# Variants of a minibinder against a Streptomyces acyl carrier protein

The starting design was a 77-residue minibinder modelled with its first and second helices against a largely helical, acidic face of the target, a Streptomyces acyl carrier protein.

Target sequence: MNQLTYTDLKALILACRSDLEELFESGDLSDTTFDEIDFDSLSRTELAEKINDSSGKEIPDDIVFEAATPRVLLEKVNAYLTGT

Starting design: SEEALIEKIAQDFTKKVRELKAMGLSERDLGREVRGLLPKLDRAARIMALLRGIGFTPEFRARVFKRFFELARPVIQ

Modelled complex:
């Protein structure tokens, strides 16, 4: 698999934080920061693990930790996957 | 500061221990879950140190783990 969709990423985020399901149902969170939804260091670490498991690649952790929003995260992950 | 970063990481992980305790897990299952957090704590400490421009040294790692156990022990007990 060479790219993630937003739907793929949303599923991974919800696997870390199932309590966010209703918030995602109410609107597009692509530009909402991870800080705004209280994604702490543990949640970010778990999301990075799930992205690696889903893609089958070892994506650099700084890519996952530096992305402020789901949109930026998706863009950077996909850039890595297609440029490696 | 290093001390503030250490405190933040340790508090994030202790919050998870509180959640696990609240689930009513057996002592054995709680111990298993807490042990499962340790590789994640190591990874989070390394990455947060990198992002803050500080060295990820054995001393820094030890301080994070020490603080986590200090905070988590009374929750488990």
């Amino acid at each position: 698999m060479n790219q993630l969709t937003y739907t793929d990423l949303k599923a991974l985020i919800l696997a870390c934080r199932s309590d966010l399901e209703e918030l995602f149902e109410s609107g597009d969170l692509s530009d909402t920061t991870f800080d705004e939804i209280d994604f702490d260091s543990l949640s970010r670490t778990e999301l990075a693990e799930k992205i690696n498991d889903s893609s089958g690649k070892e994506i650099p952790d700084d890519i996952v930790f530096e992305a402020a929003t789901p949109r930026v995260l998706l863009e950077k992950v996909n850039a890595y996957l297609t440029g490696t | 500061s290093e001390e503030a970063l250490i405190e933040k990481i340790a508090q994030d992980f202790t919050k998870k221990v509180r959640e696990l305790k609240a689930m009513g897990l057996s002592e054995r299952d709680l111990g298993r879950e807490v042990r499962g957090l340790l590789p994640k704590l190591d990874r989070a400490a390394r990455i947060m140190a990198l992002l803050r421009g500080i060295g990820f040294t054995p001393e820094f790692r030890a301080r994070v783990f020490k603080r986590f156990f200090e905070l988590a022990r009374p929750v488990i007990q």

Binder Phe13, Lys16, Leu37 and Lys40 gathered around target Leu42, while binder Ile47, Met48 and Leu51 covered target Phe65. Lysines and arginines of the binder paired with nearby target carboxylates. All structures and effects on binding were computed by prediction, not measured.

## 1. p.Arg43Asn

Binder Arg43, in helix 2, touched target Thr45 and formed salt bridges with target Glu49 and Asp61. The mutation was predicted to leave binding essentially unchanged and was not retained. Asparagine hydrogen-bonded to target Asp61, suggesting that a neutral polar contact could suffice.

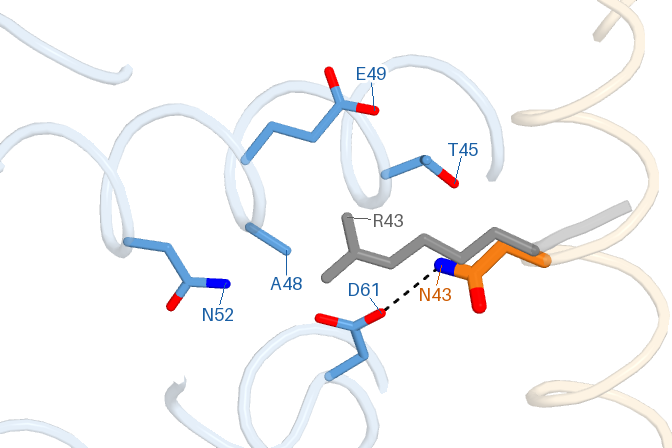
Binder p.Arg43Asn, with the old side chain in gray, the new one in orange, and target residues including Thr45, Glu49 and Asp61 in blue. The close-ups each come from a single predicted structure, whose polar contacts are dashed; the text follows the consensus of the predictions, so the two can differ.

## 2. p.Lys40Tyr

Binder Lys40, in helix 2, lay across target Leu42, Thr45 and Glu46 and paired with target Glu49. Tyrosine was disfavored by the calculation and set aside. The complex could not be modelled reliably, so loss of the charge pair was only a possible cause.

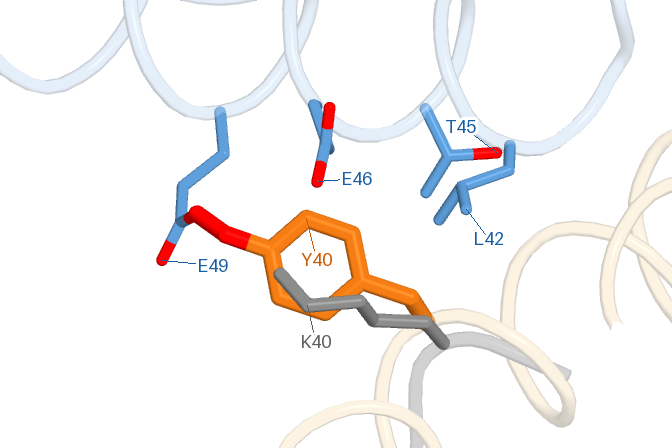
Binder p.Lys40Tyr with target Leu42, Thr45, Glu46 and Glu49.

## 3. p.Lys40Val

The same lysine, which reached over target Leu42 to Glu49, was shortened to valine. This was predicted to diminish binding greatly, and lysine stayed. No dependable pose emerged, though valine's short reach, lack of charge and low helix propensity may all have contributed.

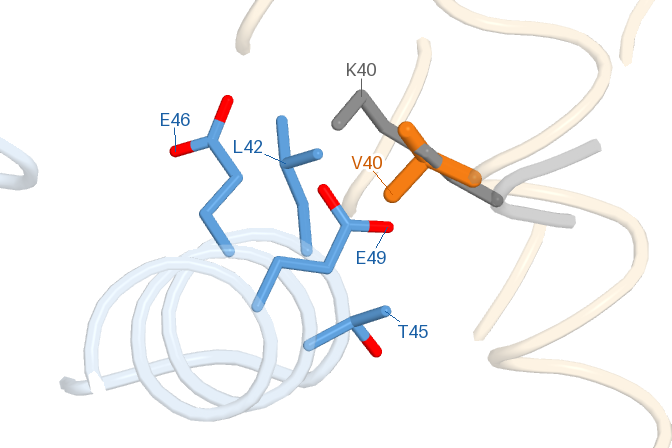
Binder p.Lys40Val with target Leu42, Thr45, Glu46 and Glu49.

## 4. p.Asp12Ser

Binder Asp12, in helix 1, hydrogen-bonded to the backbone and side chain of target Ser41 while touching the like-charged target Asp40. Serine was computed to be unfavorable and was dropped. The resulting pose was uncertain, but the carboxylate's hydrogen bonds may have been worth more than its repulsion cost.

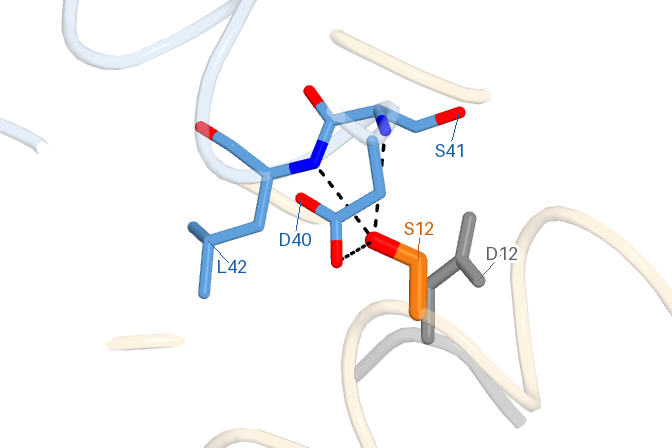
Binder p.Asp12Ser with target Asp40, Ser41 and Leu42.

## 5. p.Leu51Met

Binder Leu51, in helix 2, rested against target Phe65 and Glu66. The calculation was indifferent to methionine, and the starting design remained the running best. Methionine kept only the contact with target Phe65, which was perhaps the one that mattered.

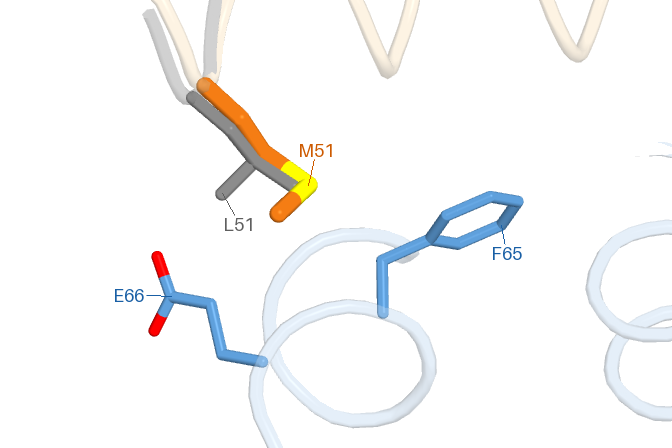
Binder p.Leu51Met with target Phe65 and Glu66.

## 6. p.Lys16Arg

Binder Lys16, in helix 1, touched target Leu42. The arginine design was predicted to bind more tightly and became the running best. Arginine kept that contact and added a salt bridge to target Glu46, probably through its longer reach. Binder Lys40 also paired with target Glu46, while binder Arg43 lost its bridge to target Glu49 and binder Met48 left target Phe65.

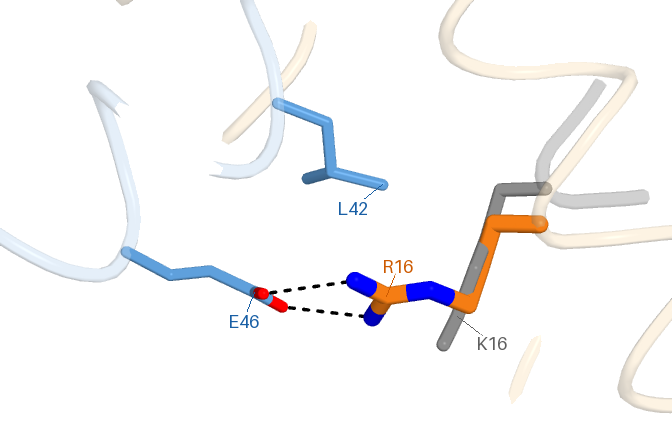
Binder p.Lys16Arg with target Leu42 and Glu46.

## 7. p.Leu50Arg

Binder Leu50, in helix 2, had no persistent contact with the target. Arginine was predicted to boost binding greatly and was carried forward. It formed a salt bridge with target Asp62, and engaging this unused carboxylate likely explained the gain. Binder Arg43 and Met48 regained their lost contacts, while binder Arg46 lost its bridge to target Asp61.

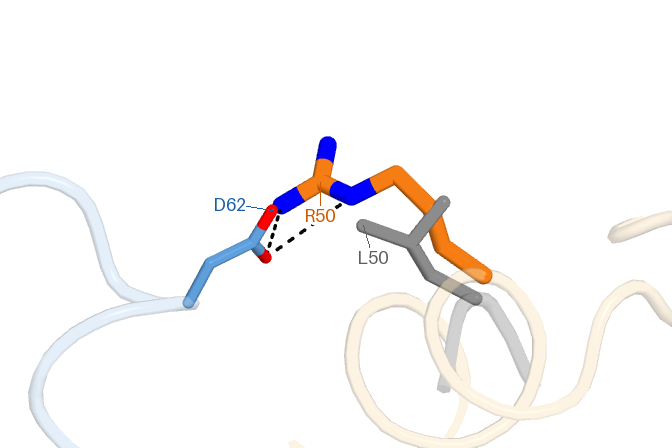
Binder p.Leu50Arg with target Asp62.

## 8. p.Glu27Asp

Binder Glu27, in helix 2, lay outside the interface. Predicted binding was about the same with aspartate, which was not kept. The shorter acid likewise made no lasting contact with the target.

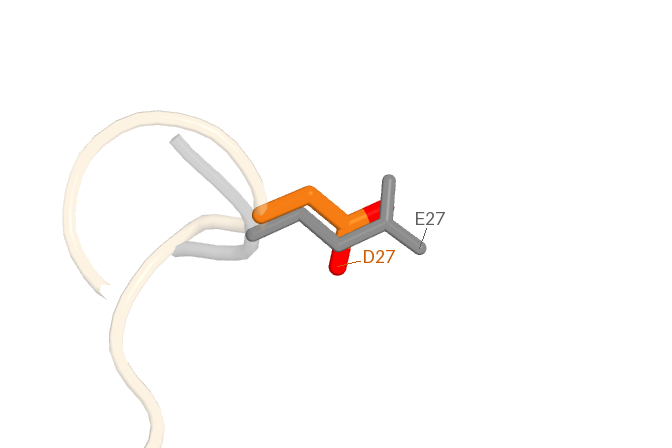
Binder p.Glu27Asp, with no target residue near enough to be shown.

## 9. p.Arg46Ile

In the running best, binder Arg46 of helix 2 only grazed target Asp61. Isoleucine was computed to be neutral and was not adopted. It did not engage the target, suggesting that this position contributed little by then.

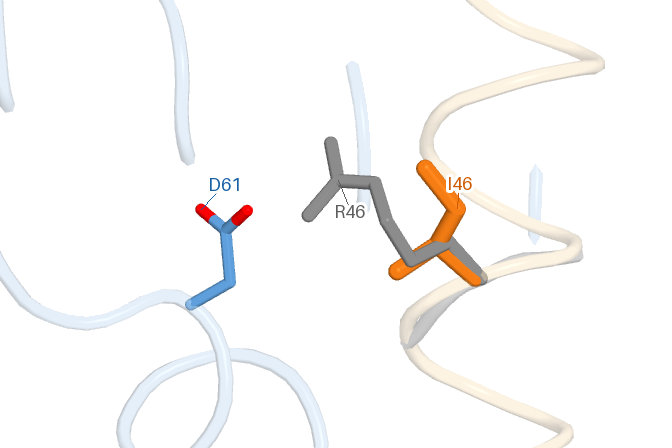
Binder p.Arg46Ile with target Asp61.

## 10. p.Asp12Glu

Binder Asp12, beside target Asp40 and hydrogen-bonded to target Ser41, was lengthened to glutamate. The design was predicted to bind about equally well, so aspartate stayed. Glutamate reproduced the contacts, which, given the serine result, suggested that the carboxylate mattered more than its exact reach.

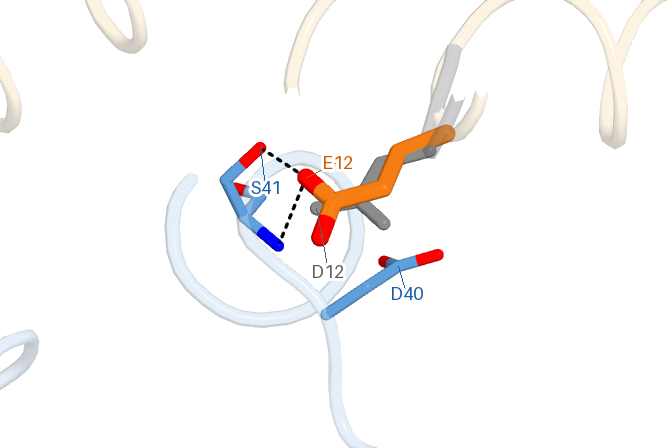
Binder p.Asp12Glu with target Asp40 and Ser41.

## 11. p.Phe13Met

Binder Phe13, in helix 1, leaned against target Leu42. With methionine, the design was predicted to bind much more weakly and was discarded. The contact persisted, but binder Lys40 lost its bridge to target Glu46. A flexible chain may have supported this cluster less well than a rigid ring.

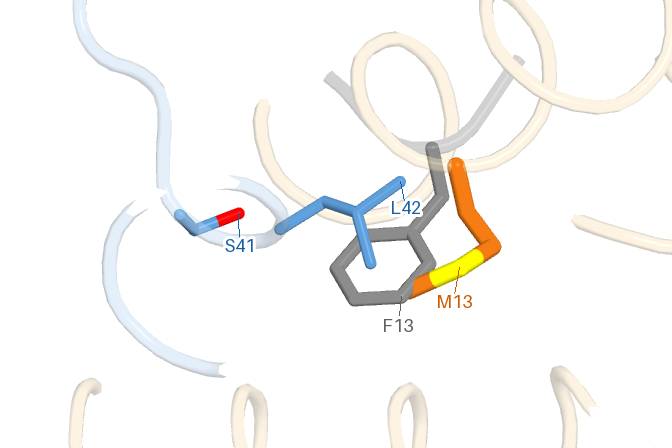
Binder p.Phe13Met with target Ser41 and Leu42.

## 12. p.Lys40Asp

Binder Lys40 now paired with target Glu46 and Glu49 while touching target Leu42 and Thr45. The charge reversal was strongly disfavored by the calculation and was not kept. Aspartate still touched target Leu42 and Thr45, but lost the salt bridges and sat near target Glu49, probably turning attraction into repulsion.

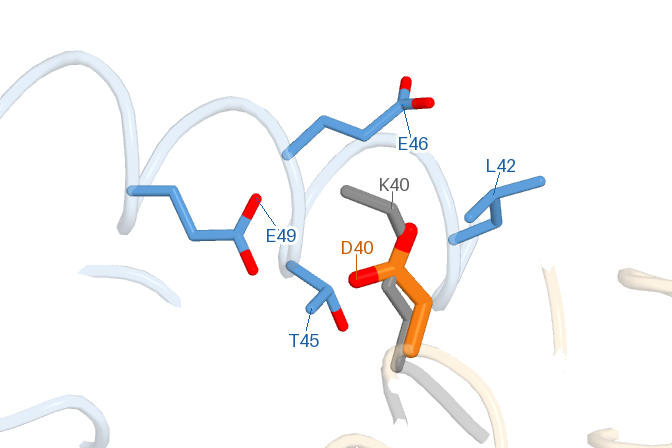
Binder p.Lys40Asp with target Leu42, Thr45, Glu46 and Glu49.

## 13. p.Lys40Leu

Leucine replaced the binder lysine bridging target Glu46 and Glu49. It was predicted to diminish binding, and the running best stood. Contacts with target Leu42 and Thr45 survived, implying that nonpolar packing could not substitute for the positive charge.

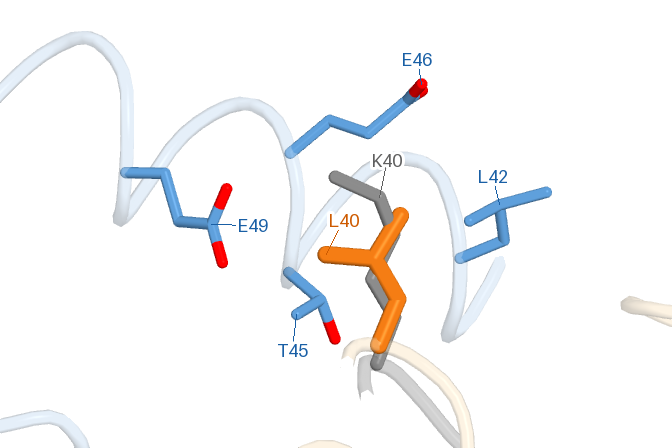
Binder p.Lys40Leu with target Leu42, Thr45, Glu46 and Glu49.

## 14. p.Phe13Leu

Binder Phe13, adjoining target Leu42, was changed to leucine. The mutation was computed to be highly unfavorable and was rejected. Leucine still met target Leu42, so the contacts did not explain the result. As with methionine, the ring's bulk or shape may have been missed.

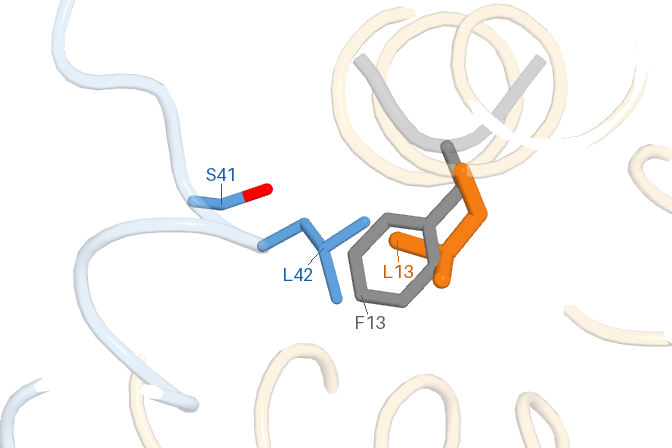
Binder p.Phe13Leu with target Ser41 and Leu42.

## 15. p.Arg43Tyr

Binder Arg43 lay against target Thr45 and bridged target Glu49 and Asp61. Tyrosine made no clear difference to predicted binding, and arginine remained. The new side chain touched target Thr45, Asp61 and Phe65 and, like asparagine, hydrogen-bonded to that aspartate, perhaps offsetting the lost salt bridges.

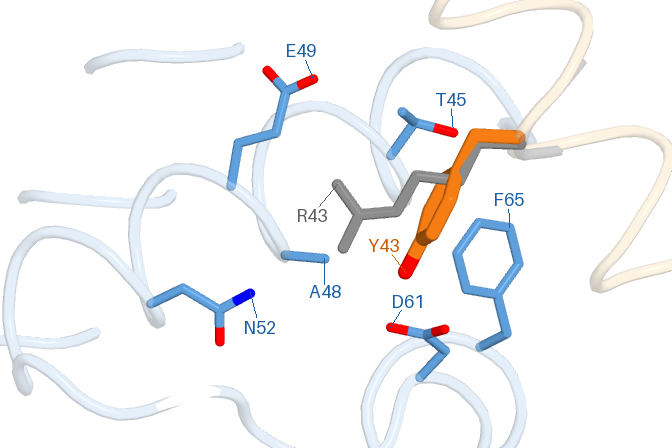
Binder p.Arg43Tyr with target residues including Thr45, Glu49, Asp61 and Phe65.

## 16. p.Ile47Thr

Binder Ile47, in helix 2, contacted target Asp61 and Phe65. Threonine was favored by the calculation and joined the running best. It kept the same partners, while binder Ala44 reached target Phe65 and binder Arg43 settled against target Asp61, giving up its bridge to target Glu49. A smaller, more polar residue may have let the helix sit closer.

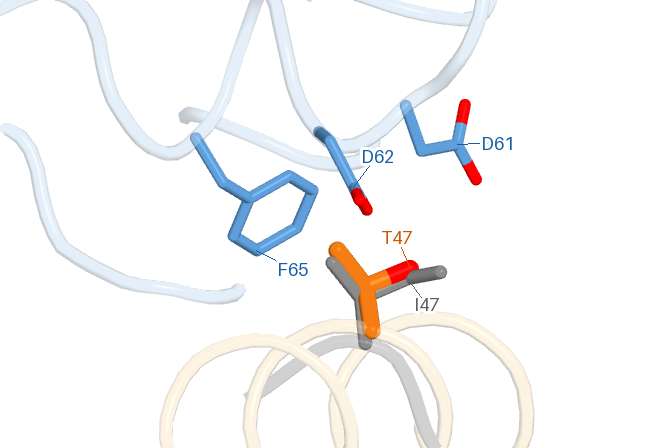
Binder p.Ile47Thr with target Asp61, Asp62 and Phe65.

## 17. p.Ala44Asn

Binder Ala44, in helix 2, now touched target Phe65. The asparagine design was predicted to bind more weakly and was not retained. Asparagine kept that contact and hydrogen-bonded to target Ser41 and Thr45, but binder Leu37, Lys40 and Arg43 lost their packing against target Leu42, Thr45 and Asp61, respectively. The added bulk probably displaced the helix.

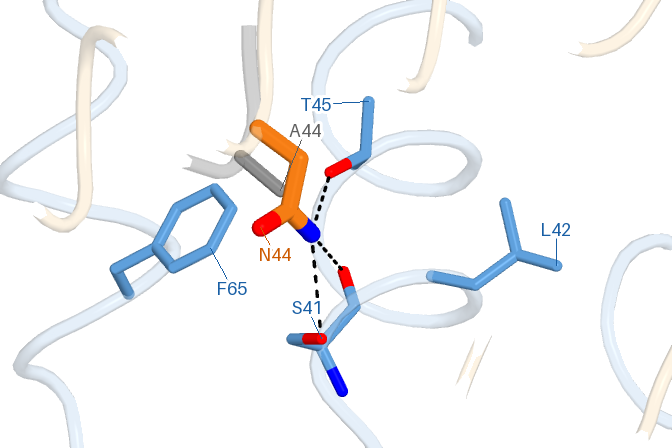
Binder p.Ala44Asn with target Ser41, Leu42, Thr45 and Phe65.

## 18. p.Lys40Arg

Binder Lys40 ran along target Leu42, Thr45, Glu46 and Glu49, pairing with the glutamates. Arginine was neither favored nor disfavored by the calculation, so lysine stayed. All of these contacts were preserved, consistent with either long, positive side chain serving.

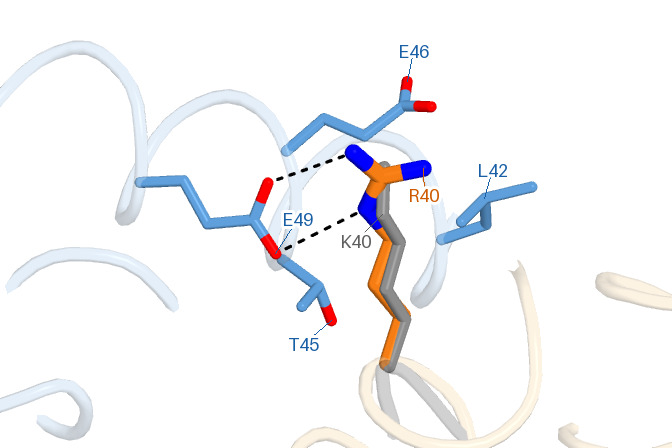
Binder p.Lys40Arg with target Leu42, Thr45, Glu46 and Glu49.

## 19. p.Lys40Ser

Binder Lys40, still bridging target Glu46 and Glu49, was cut back to serine. The mutation was computed to be unfavorable and was left out. Serine only brushed target Leu42, Thr45 and Glu49, apparently lacking both the reach and the charge for this site.

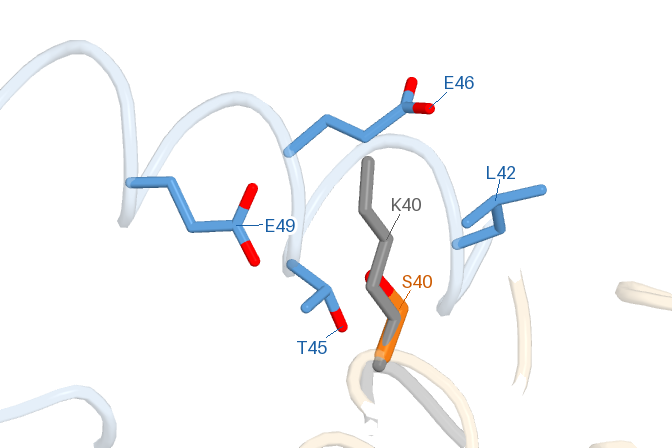
Binder p.Lys40Ser with target Leu42, Thr45, Glu46 and Glu49.

## The overall best and what the predictions favored

The overall best design carried p.Lys16Arg + p.Ile47Thr + p.Leu50Arg. Its interface was modelled with confidence, and it was predicted to bind much more tightly than the starting design.

Final design: SEEALIEKIAQDFTKRVRELKAMGLSERDLGREVRGLLPKLDRAARTMARLRGIGFTPEFRARVFKRFFELARPVIQ

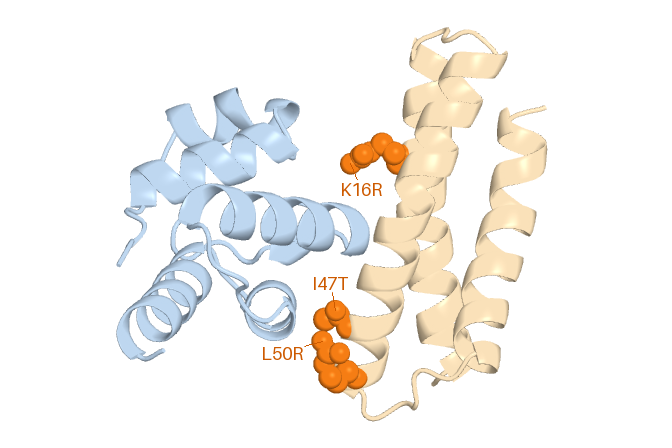
The final complex, with the target in pale blue, the binder in pale orange and the side chains that differ from the start as orange spheres.

The predictions favored a binder that covered target Leu42 and Phe65 and placed long, positive side chains within reach of the surrounding acids. Around target Leu42, this meant binder Phe13 alongside Leu37, arginine at binder position 16 for target Glu46, and lysine or arginine at binder position 40 for target Glu46 and Glu49. Either acidic residue at binder position 12 served to hydrogen-bond with target Ser41. Around target Phe65, the preferred binder combined small residues at 44 and 47 (alanine and threonine), nonpolar ones at 48 and 51, and arginine at 50 for target Asp62. Binder positions 27, 43 and 46 tolerated the replacements tried.

In the binder, the calculations argued against a neutral or acidic residue at 40, methionine or leucine in place of the ring at 13, serine at 12, and asparagine at 44, where new hydrogen bonds came at the expense of neighboring packing.